# Substitutions in a minibinder against arabinose-5-phosphate isomerase

The target, arabinose-5-phosphate isomerase from Lactobacillaceae: MFPYEKVTELNGLENEVYAYITKHRDAVENMTIRAVADAAHVSTTTILRFVTKMGYAGFSELKFALKQDRLNQEHQQHPEQYDITVPLADFFRKVTTDDFGALLDKAVDWLAAAREIFTFGIGSSGYLAQYGARYIANTGKLTLPILDPFQPLTNGSDVLADSVFLILSVSGETKEVLDMVSQIRRTPAKVIAVTNRANSPLAHLSDLVIAYYMPEIKNGTLNNTTQVPVVYLLELLGHRLELRESAKRQAHTE

The starting minibinder, 63 residues long: MRLSFEEKFELLKELHKAFVVIYNDLDDIEPEDIDNPDDRRTILQWGFNNLPFSARREYLRRA

This is the structural model for those sequences.
């Protein structure tokens, strides 16, 4: 998780961050950036320089990586003890916060105003995109999954000006997803990403990012990272959108 | 209209909260503790680079 090549590029203060974090890995998972800065006798900016040099987008991504590394080591030692209940409980606590509610309200506002909604993903995320499109279509919104990763979009046309794209990708690094979003970026359409990390190429290209931060679990070429949060988020968006669409229908019967 | 360092920092914090929620590294940083000009440039650049597309455009419009 800290490549030797990158560690040799650290300055003296950044080396103190490296030494503190490697000695206190379990504690750091639960520390604020300020607590680490105080304990290592460095500035918070020095910590950000360290984490950026190590290839992380921020301190929160480093903490996620520390947790991921510990869980991978525990899985290698006790492969029969696969349990994601605690991470899921943490996710469900976070989704009850006011900040998350405000993010969802913004997403729902865009979906409610959209003339059409498109969903897209690759692999298992493609099946979830189809599920999500069908679930959201129950609100009466025109909602269609894109099944073909090579589906051409109009170039620079205003045809998609009122469109919202709901993009599903665990890693946010899938080539076909990035190719599709790059096409979308040449239009006025809005992109909402549902992804495991807020710091990915997909997130950088998106207008709104709903990140769920579950531990990654991979067995060789198989990616067994849970997508329970994605199902939950799709259904929550659909429910909240239905409340908006129901209110519109009642206003028209006045 | 030229925003101060503290105003730019608070704008970045606002935009991170509005467009990317769950983890906001800027919440744990006190801008008044950052007086080194190089550190100020570093944190503003870092905060901007980690915004999603629309938030970066909004920052450039307001900053």
């Amino acid at each position: 998780m800290f490549p030797y090549e990158k560690v040799t590029e650290l300055n003296g203060l950044e080396n103190e961050v490296y030494a503190y974090i490697t000695k206190h890995r379990d504690a750091v998972e639960n520390m604020t950036i300020r607590a680490v800065a105080d304990a290592a006798h460095v500035s918070t900016t020095t910590i950000l320089r360290f984490v950026t040099k190590m290839g992380y987008a921020g301190f929160s991504e480093l903490k996620f990586a520390l947790k991921q590394d510990r869980l991978n080591q525990e899985h290698q030692q006790h492969p029969e003890q696969y349990d994601i209940t605690v991470p899921l409980a943490d996710f469900f606590r976070k989704v009850t916060t006011d900040d998350f509610g405000a993010l969802l309200d913004k997403a729902v506002d865009w979906l409610a105003a959209a003339r059409e909604i498109f969903t897209f993903g690759i692999g298992s995320s493609g099946y979830l995109a189809q599920y999500g499109a069908r679930y959201i279509a129950n609100t009466g919104k025109l909602t269609l999954p894109i099944l073909d990763p090579f589906q051409p979009l109009t170039n620079g046309s205003d045809v998609l000006a009122d469109s919202v794209f709901l993009i599903l990708s665990v890693s946010g690094e899938t080539k076909e997803v990035l190719d599709m979003v790059s096409q979308i970026r040449r239009t006025p359409a809005k992109v909402i990403a549902v992804t495991n990390r807020a710091n990915s190429p997909l997130a950088h290209l998106s207008d709104l990012v709903i990140a769920y931060y579950m531990p990654e679990i991979k067995n060789g070429t198989l990616n067994n990272t849970t997508q329970v949060p994605v199902v939950y988020l799709l259904e929550l968006l659909g429910h909240r959108l239905e409340l908006r669409e129901s209110a519109k229908r009642q206003a028209h019967t006045e | 209209m030229r925003l101060s360092f503290e105003e730019k920092f608070e704008l970045l914090k606002e935009l991170h909260k509005a467009f990317v929620v769950i983890y906001n590294d800027l919440d744990d940083i006190e801008p008044e503790d950052i007086d080194n000009p190089d550190d100020r440039r570093t944190i503003l650049q870092w905060g901007f680079n980690n915004l999603p597309f629309s938030a970066r455009r909004e920052y450039l419009r307001r900053a």

The site spanned two regions of the target. One ran from Thr32 to Ser60 and met the binder's second and third helices. The other included target Asp99 to Leu103 and His204 to Val209, and met the end of the first helix, the following loop and the fourth helix. All structures and binding outcomes here were predicted from modeled complexes, not measured.

## T42D, W46Y and S54N

In the binder's third helix, Thr42 hydrogen-bonded to target Arg49, and Trp46 lay against target Leu48 while bonding to the Ala57 backbone. Binder Ser54 hydrogen-bonded to target Asp207.

Computed binding went down, and the variant had no reliable pose. Tyrosine may have missed the backbone bond that tryptophan made, though the three effects could not be separated.

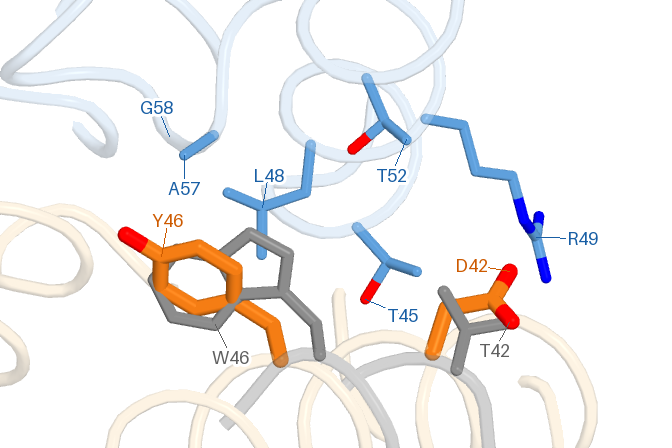
W46Y and T42D overlaid on the earlier pose near target Leu48 and Arg49, with old side chains gray, new ones orange and target residues blue. These views use one predicted model apiece and draw its polar contacts as dashes; the description keeps to bonds found in a majority of the models.

## D39L, F53W and R56T

Binder Asp39 formed a salt bridge with target Arg49. In the fourth helix, Phe53 rested on target Arg185, and Arg56 hydrogen-bonded to target His204.

Against the starting design, computed binding fell, and the binder's placement was uncertain. Leucine cannot form a salt bridge and threonine lacks arginine's reach, so either could have contributed.

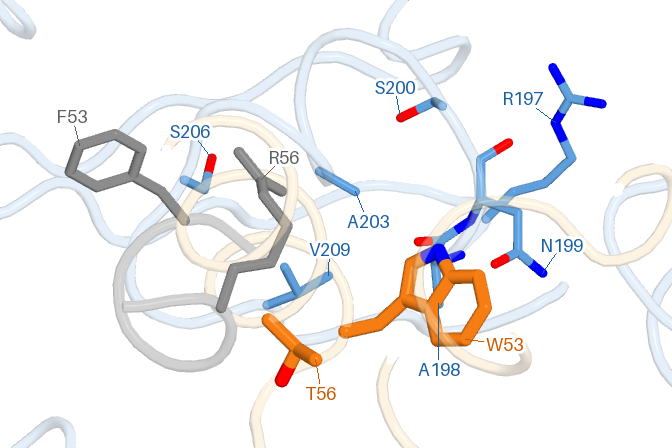
F53W and R56T overlaid on the earlier pose near target Ala203, Ser206 and Val209.

## F19M, D25G and D39L

Binder Phe19 made a backbone bond with target Val209, and binder Asp39 paired with target Arg49. In the second helix, Asp25 hydrogen-bonded to the backbone of target Phe59 and Ser60.

The variant lowered computed binding and gave no dependable contacts. A carboxylate suits exposed backbone NH groups, so glycine at 25 plausibly removed an anchor.

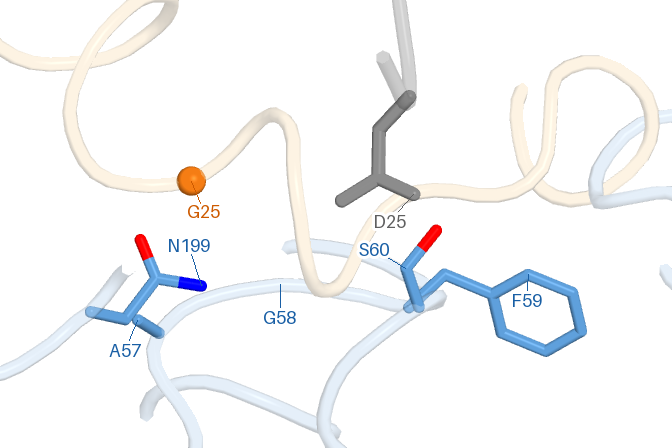
D25G overlaid on the earlier pose beside target Gly58, Phe59 and Ser60.

## D25Y, N50M and F53Y

Binder Asp25 sat against target Gly58 to Ser60, binder Asn50 grazed target Ala57 and Asn199, and binder Phe53 leaned on target Arg185.

Computed binding went down, with no trustworthy pose. A bulky, neutral ring at 25 probably could not replace the aspartate's backbone bonds.

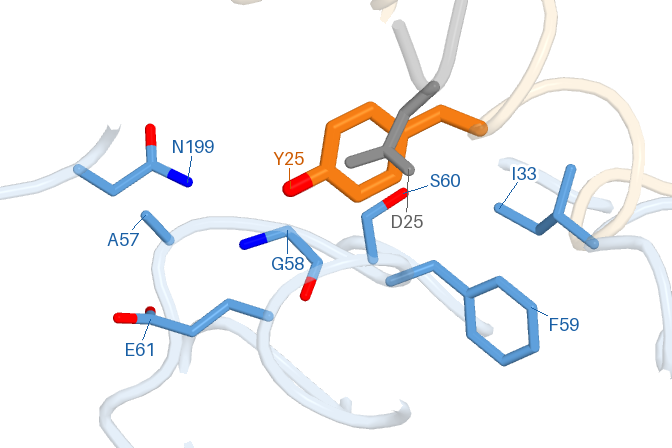
D25Y overlaid on the earlier pose near target Gly58, Phe59 and Ser60.

## V21I, I34P and N36T

These substitutions all lay in binder loops. Val21 touched target Asp99, Phe100 and Leu103, while binder Ile34 brushed target Thr45 and binder Asn36 had no lasting partner.

Computed binding dropped, leaving the starting design as the running best. No clear pose emerged to explain why, though proline may have constrained its loop unfavorably.

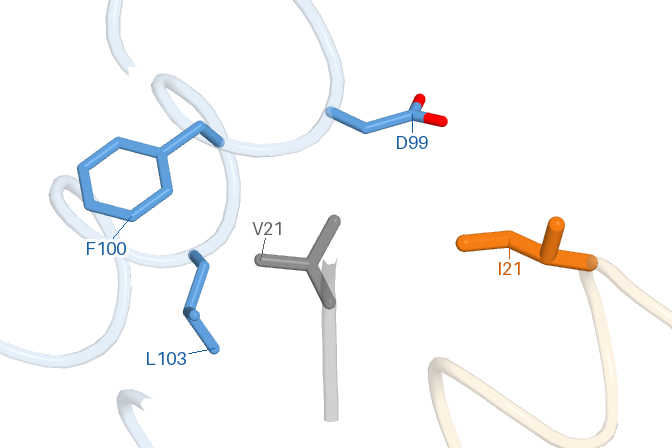
V21I overlaid on the earlier pose beside target Asp99, Phe100 and Leu103.

## A18E, F19Y and E30N

At the end of the binder's first helix, Ala18 only skimmed the target, and Phe19 bonded through its backbone to target Val209. Binder Glu30 lay against target Arg34.

Computed binding went up, and all three substitutions were carried forward. Glu18 formed a salt bridge with target Lys106, and Tyr19 kept the backbone bond while settling against target Lys106, Trp110 and Leu208. This charge pairing and aromatic packing probably outweighed losses at target Arg34, which Asn30 hardly reached and binder Asp33 no longer bridged.

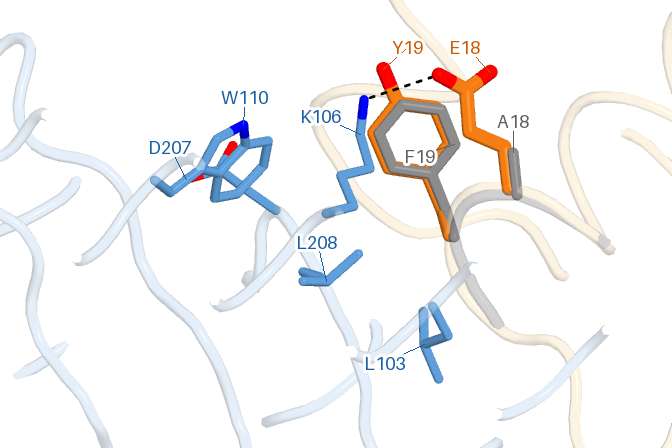
F19Y and A18E beside target Lys106, Trp110 and Leu208.

## V20G, D28E and Q45E

Binder Val20 made only glancing contacts, and Gln45 made no steady ones. Asp28, in the second helix, touched target Thr32 and bonded through its backbone to target Arg34.

Computed binding rose, making this variant the running best. Glu28 hydrogen-bonded to the backbone of target Ile33, perhaps because of its longer reach. Gly20 and Glu45 gained no contacts, but binder Ile22 replaced Val21 against target Leu103, so a loop adjustment may also have helped.

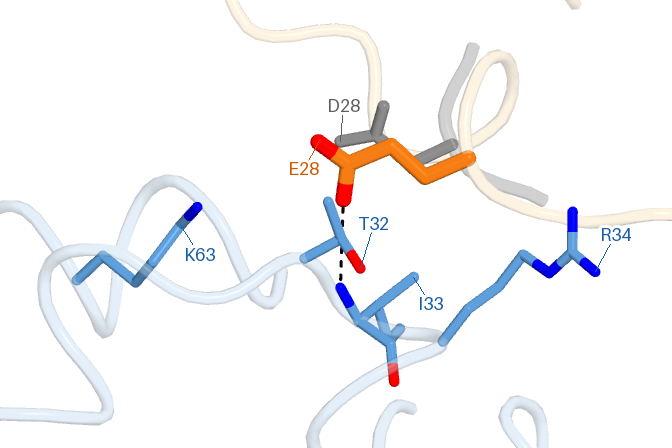
D28E beside target Thr32, Ile33 and Arg34.

## D39L and R56A

Binder Asp39 paired with target Arg49 and touched Thr45, while binder Arg56 bonded to both the backbone and side chain of target His204.

Computed binding went down sharply, and the binder could not be placed reliably. Neither nonpolar side chain could reproduce those polar interactions, suggesting that at least one mattered greatly.

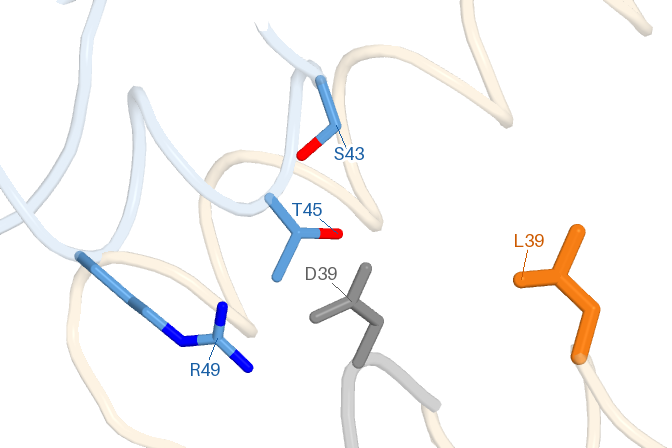
D39L overlaid on the earlier pose near target Ser43, Thr45 and Arg49.

## D25G, N49M and R56L

Binder Asp25 held the backbone of target Phe59 and Ser60. Binder Arg56 bonded to target His204, which binder Asn49 only brushed.

A large fall in computed binding followed, with no convincing pose. The loss of polar side chains at 25 and 56 seemed a likelier cause than the peripheral change at 49.

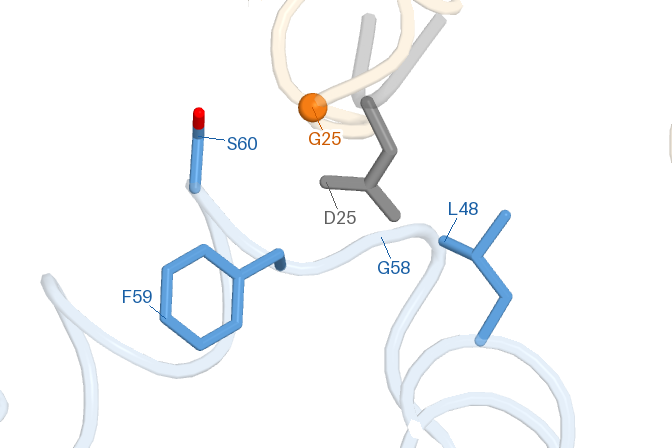
D25G beside target Gly58, Phe59 and Ser60.

## I22D and W46Y

The binder's loop residue Ile22 nestled against target Phe100 and Leu103. Binder Trp46 covered target Leu48, Ala57 and Gly58.

Computed binding decreased. Asp22 formed a salt bridge with target Lys94, while Tyr46 kept some packing but lost the bond to the target's Ala57 backbone. Binder Ile29 and Ile43 also lost contacts, so the smaller ring may have loosened that region, although neither substitution was tested alone.

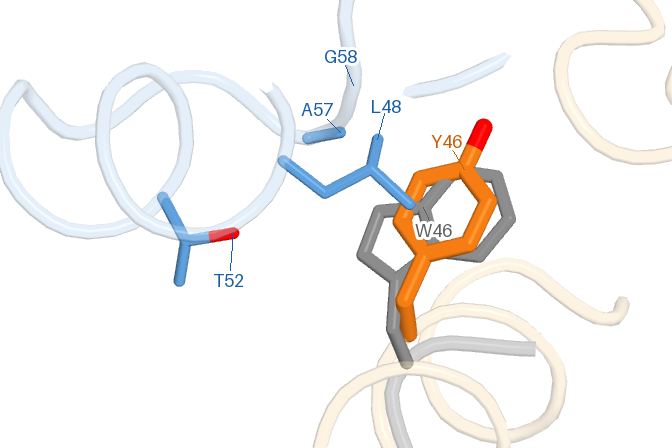
W46Y beside target Leu48, Ala57 and Gly58.

## K17F, I22V and Y23R

In the running best, Lys17 grazed target Asp99, and Ile22 met target Phe100 and Leu103. Binder Tyr23 bonded to target Lys94 and rested on Tyr213.

This combination sent computed binding down. Phe17 lay against target Asp99, but Val22 only skimmed target Tyr213 and Arg23 found no stable partner. The loop apparently gave up contacts without replacing them.

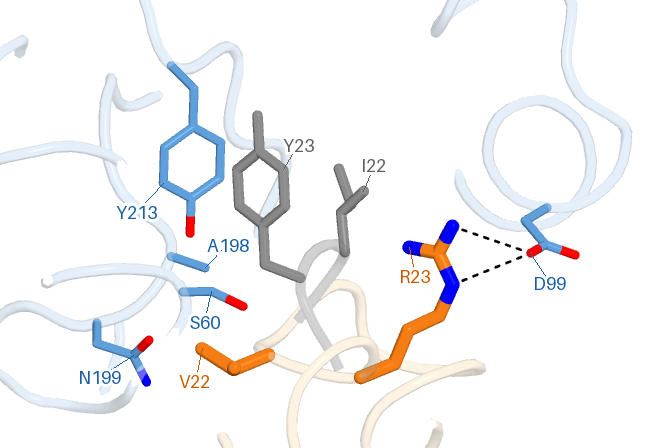
Y23R and I22V near target Ser60, Asp99 and Tyr213, with the old binder overlaid on the new pose.

## G20D, I22G and P52T

Binder Gly20 lay lightly on the surface, Ile22 contacted target Phe100 and Leu103, and binder Pro52 sat on target Val209.

Computed binding declined. Thr52 added a bond to the backbone of target Asp207, and binder Val21 took over the packing that Ile22 had supplied, but Asp20 and Gly22 made only faint contacts. The contacts did not clearly explain the result, though added loop flexibility was a possible cost.

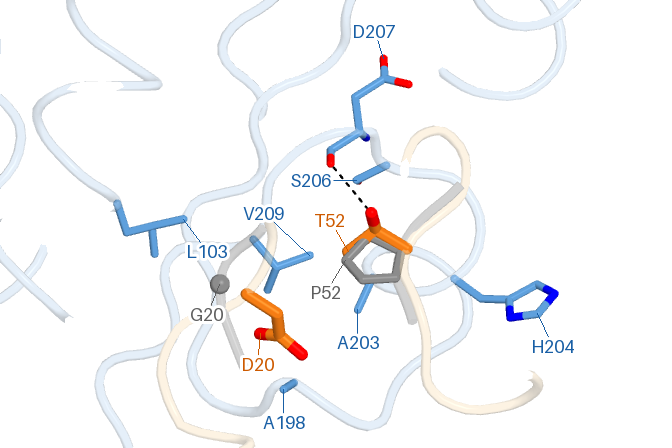
P52T and G20D near target Leu103, Asp207 and Val209.

## I22D and N24S

Binder Ile22 lay against target Phe100 and Leu103, while Asn24, at the start of the binder's second helix, had no persistent contact.

Computed binding went up by a large margin, and the variant became the running best. Asp22 hydrogen-bonded to target Ser60, which Ser24 brushed and binder Asp25 now bonded only at the backbone. Target Asp99 gained a salt bridge with binder Lys17 and a hydrogen bond with binder Tyr23.

The loop seemed to have found a better polar arrangement. Because I22D had accompanied a fall when paired with W46Y, any benefit probably depended on Ser24, on keeping Trp46, or on both.

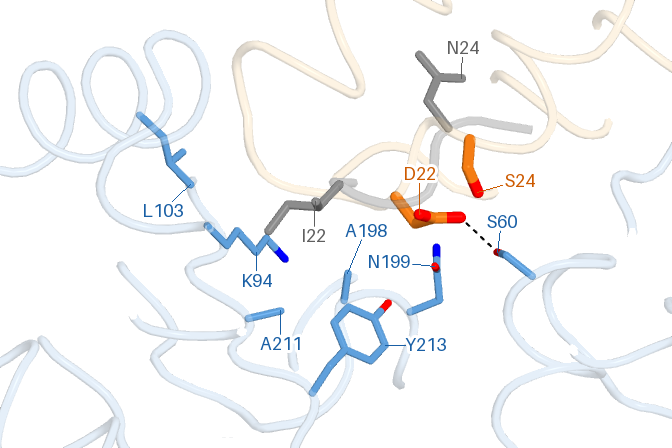
I22D and N24S near target Ser60, Lys94 and Leu103.

## Y19A, G20D and D22L

Binder Tyr19 lay across target Lys106, Trp110 and Leu208. Binder Gly20 made little contact, and Asp22 bonded to target Ser60.

Computed binding fell steeply. Asp20 paired with target Lys106 and Leu22 reached target Phe100 and Leu103, but Ala19 scarcely touched the surface and binder Lys17 lost its salt bridge. The new contacts apparently could not compensate for the missing ring and altered loop.

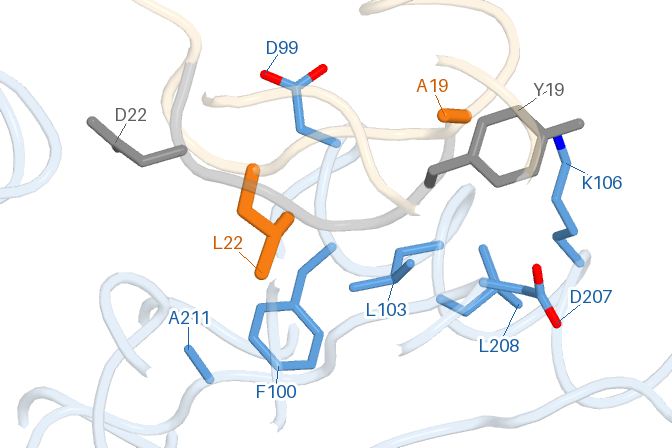
Y19A and D22L near target Phe100, Leu103, Lys106 and Leu208.

## S24D, N30Y and I43L

Binder Ser24 and Asn30 grazed target Ser60 and Arg34, respectively. Ile43, in the third helix, rested on target Thr45.

The result was a large drop in computed binding. Tyr30 gained packing against target Arg34, but Asp24 stayed marginal and Leu43 only brushed target Leu48. Binder Glu28 lost its bond to target Ile33, and binder Ile29 left target Thr44, suggesting a poorer fit across this region.

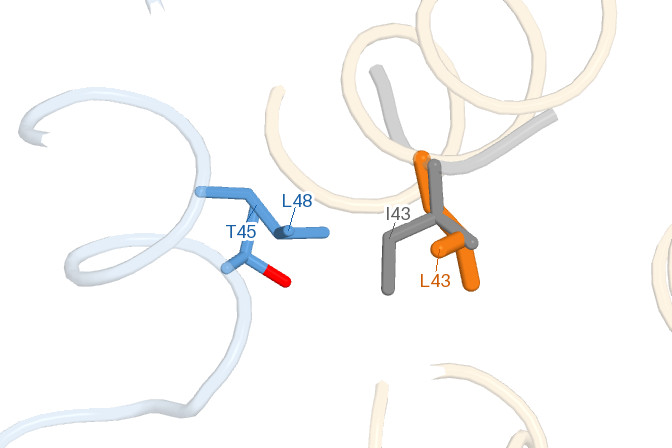
I43L beside target Thr45 and Leu48.

## D22I and S54E

Binder Asp22 hydrogen-bonded to target Ser60, and binder Ser54 to target Asp207.

Computed binding went far down. Ile22 returned to target Phe100 and Leu103, and binder Tyr23 lost its bond to target Asp99. Glu54 placed a negative charge beside target Asp207. Both repulsion and the loop's reversion probably contributed.

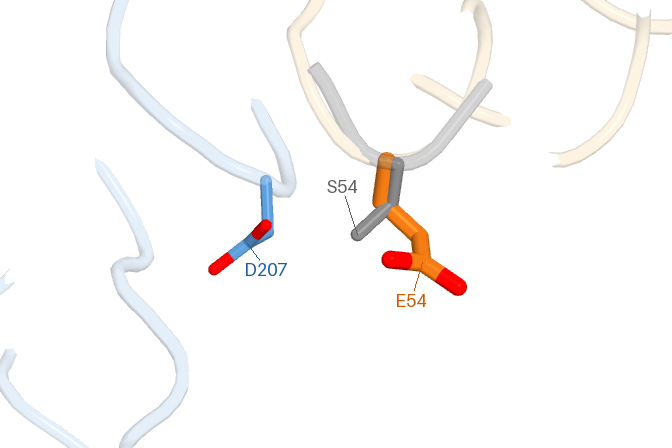
S54E beside target Asp207.

## V21N, N50I and S54F

In the running best, Val21 touched target Ala198, Asn50 bonded to the backbone of target Ala57, and Ser54 bonded to target Asp207.

These substitutions greatly reduced computed binding. Asn21 and Ile50 made only slight contact, and Phe54 lay against target Asp207 without a hydrogen bond. Replacing hydrogen-bond donors with hydrophobic groups likely left target oxygens unsatisfied.

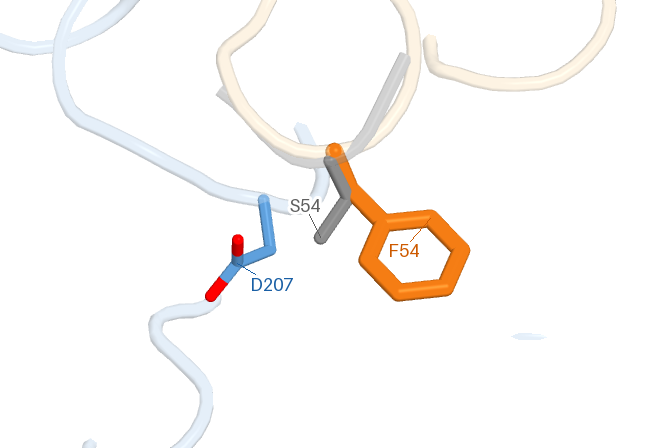
S54F beside target Asp207.

## D25M, E28D and N50K

All three binder residues hydrogen-bonded to the target's backbone: Asp25 at Phe59 and Ser60, Glu28 at Ile33, and Asn50 at Ala57.

Computed binding went down heavily, leaving no credible pose. Methionine lacks a carboxylate, aspartate is shorter than glutamate, and lysine adds length and charge, so any of those bonds may have failed.

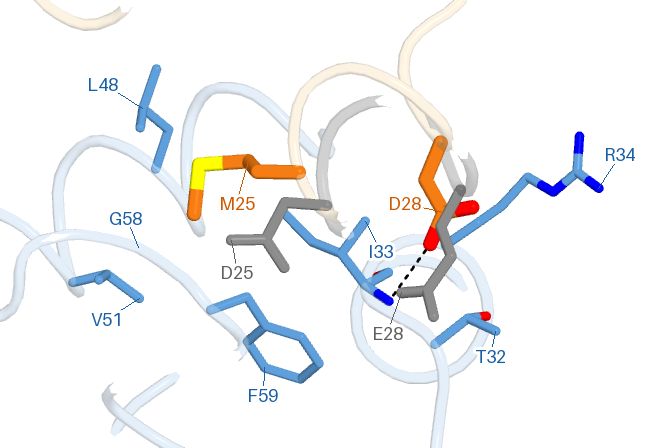
D25M and E28D near target Thr32, Ile33, Gly58 and Phe59.

## The final design and what the predictions favored

The best design overall came from the I22D and N24S variant: MRLSFEEKFELLKELHKEYGVDYSDLDEINPEDIDNPDDRRTILEWGFNNLPFSARREYLRRA

It also carried A18E, F19Y, V20G, D28E, E30N and Q45E, and its computed binding was far above that of the start.

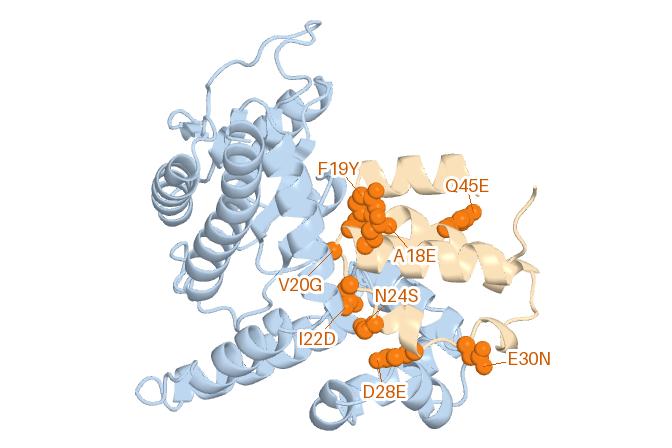
The final complex, with the target pale blue, the binder pale orange and side chains that differ from the start as orange spheres.

Substitutions always came in groups, so preferences at single positions remained inferences. The predictions favored binder side chains that could hydrogen-bond to the target's exposed backbone: Asp25 at Phe59 and Ser60, Glu28 at Ile33, and Trp46 and Asn50 at Ala57. They also favored complementary charges, with binder Lys17, Glu18 and Asp39 facing target Asp99, Lys106 and Arg49, respectively.

Elsewhere on the binder, they favored an aromatic Tyr19 against target Trp110, a polar Asp22 together with Ser24 near target Ser60, a small donor such as Ser54 at target Asp207, and the long Arg56 at target His204. They disfavored variants that removed the carboxylate at 25 or 39, shrank the side chain at 19, 46 or 56, returned a hydrophobic residue to 22, or put an acidic or bulky nonpolar group at 54.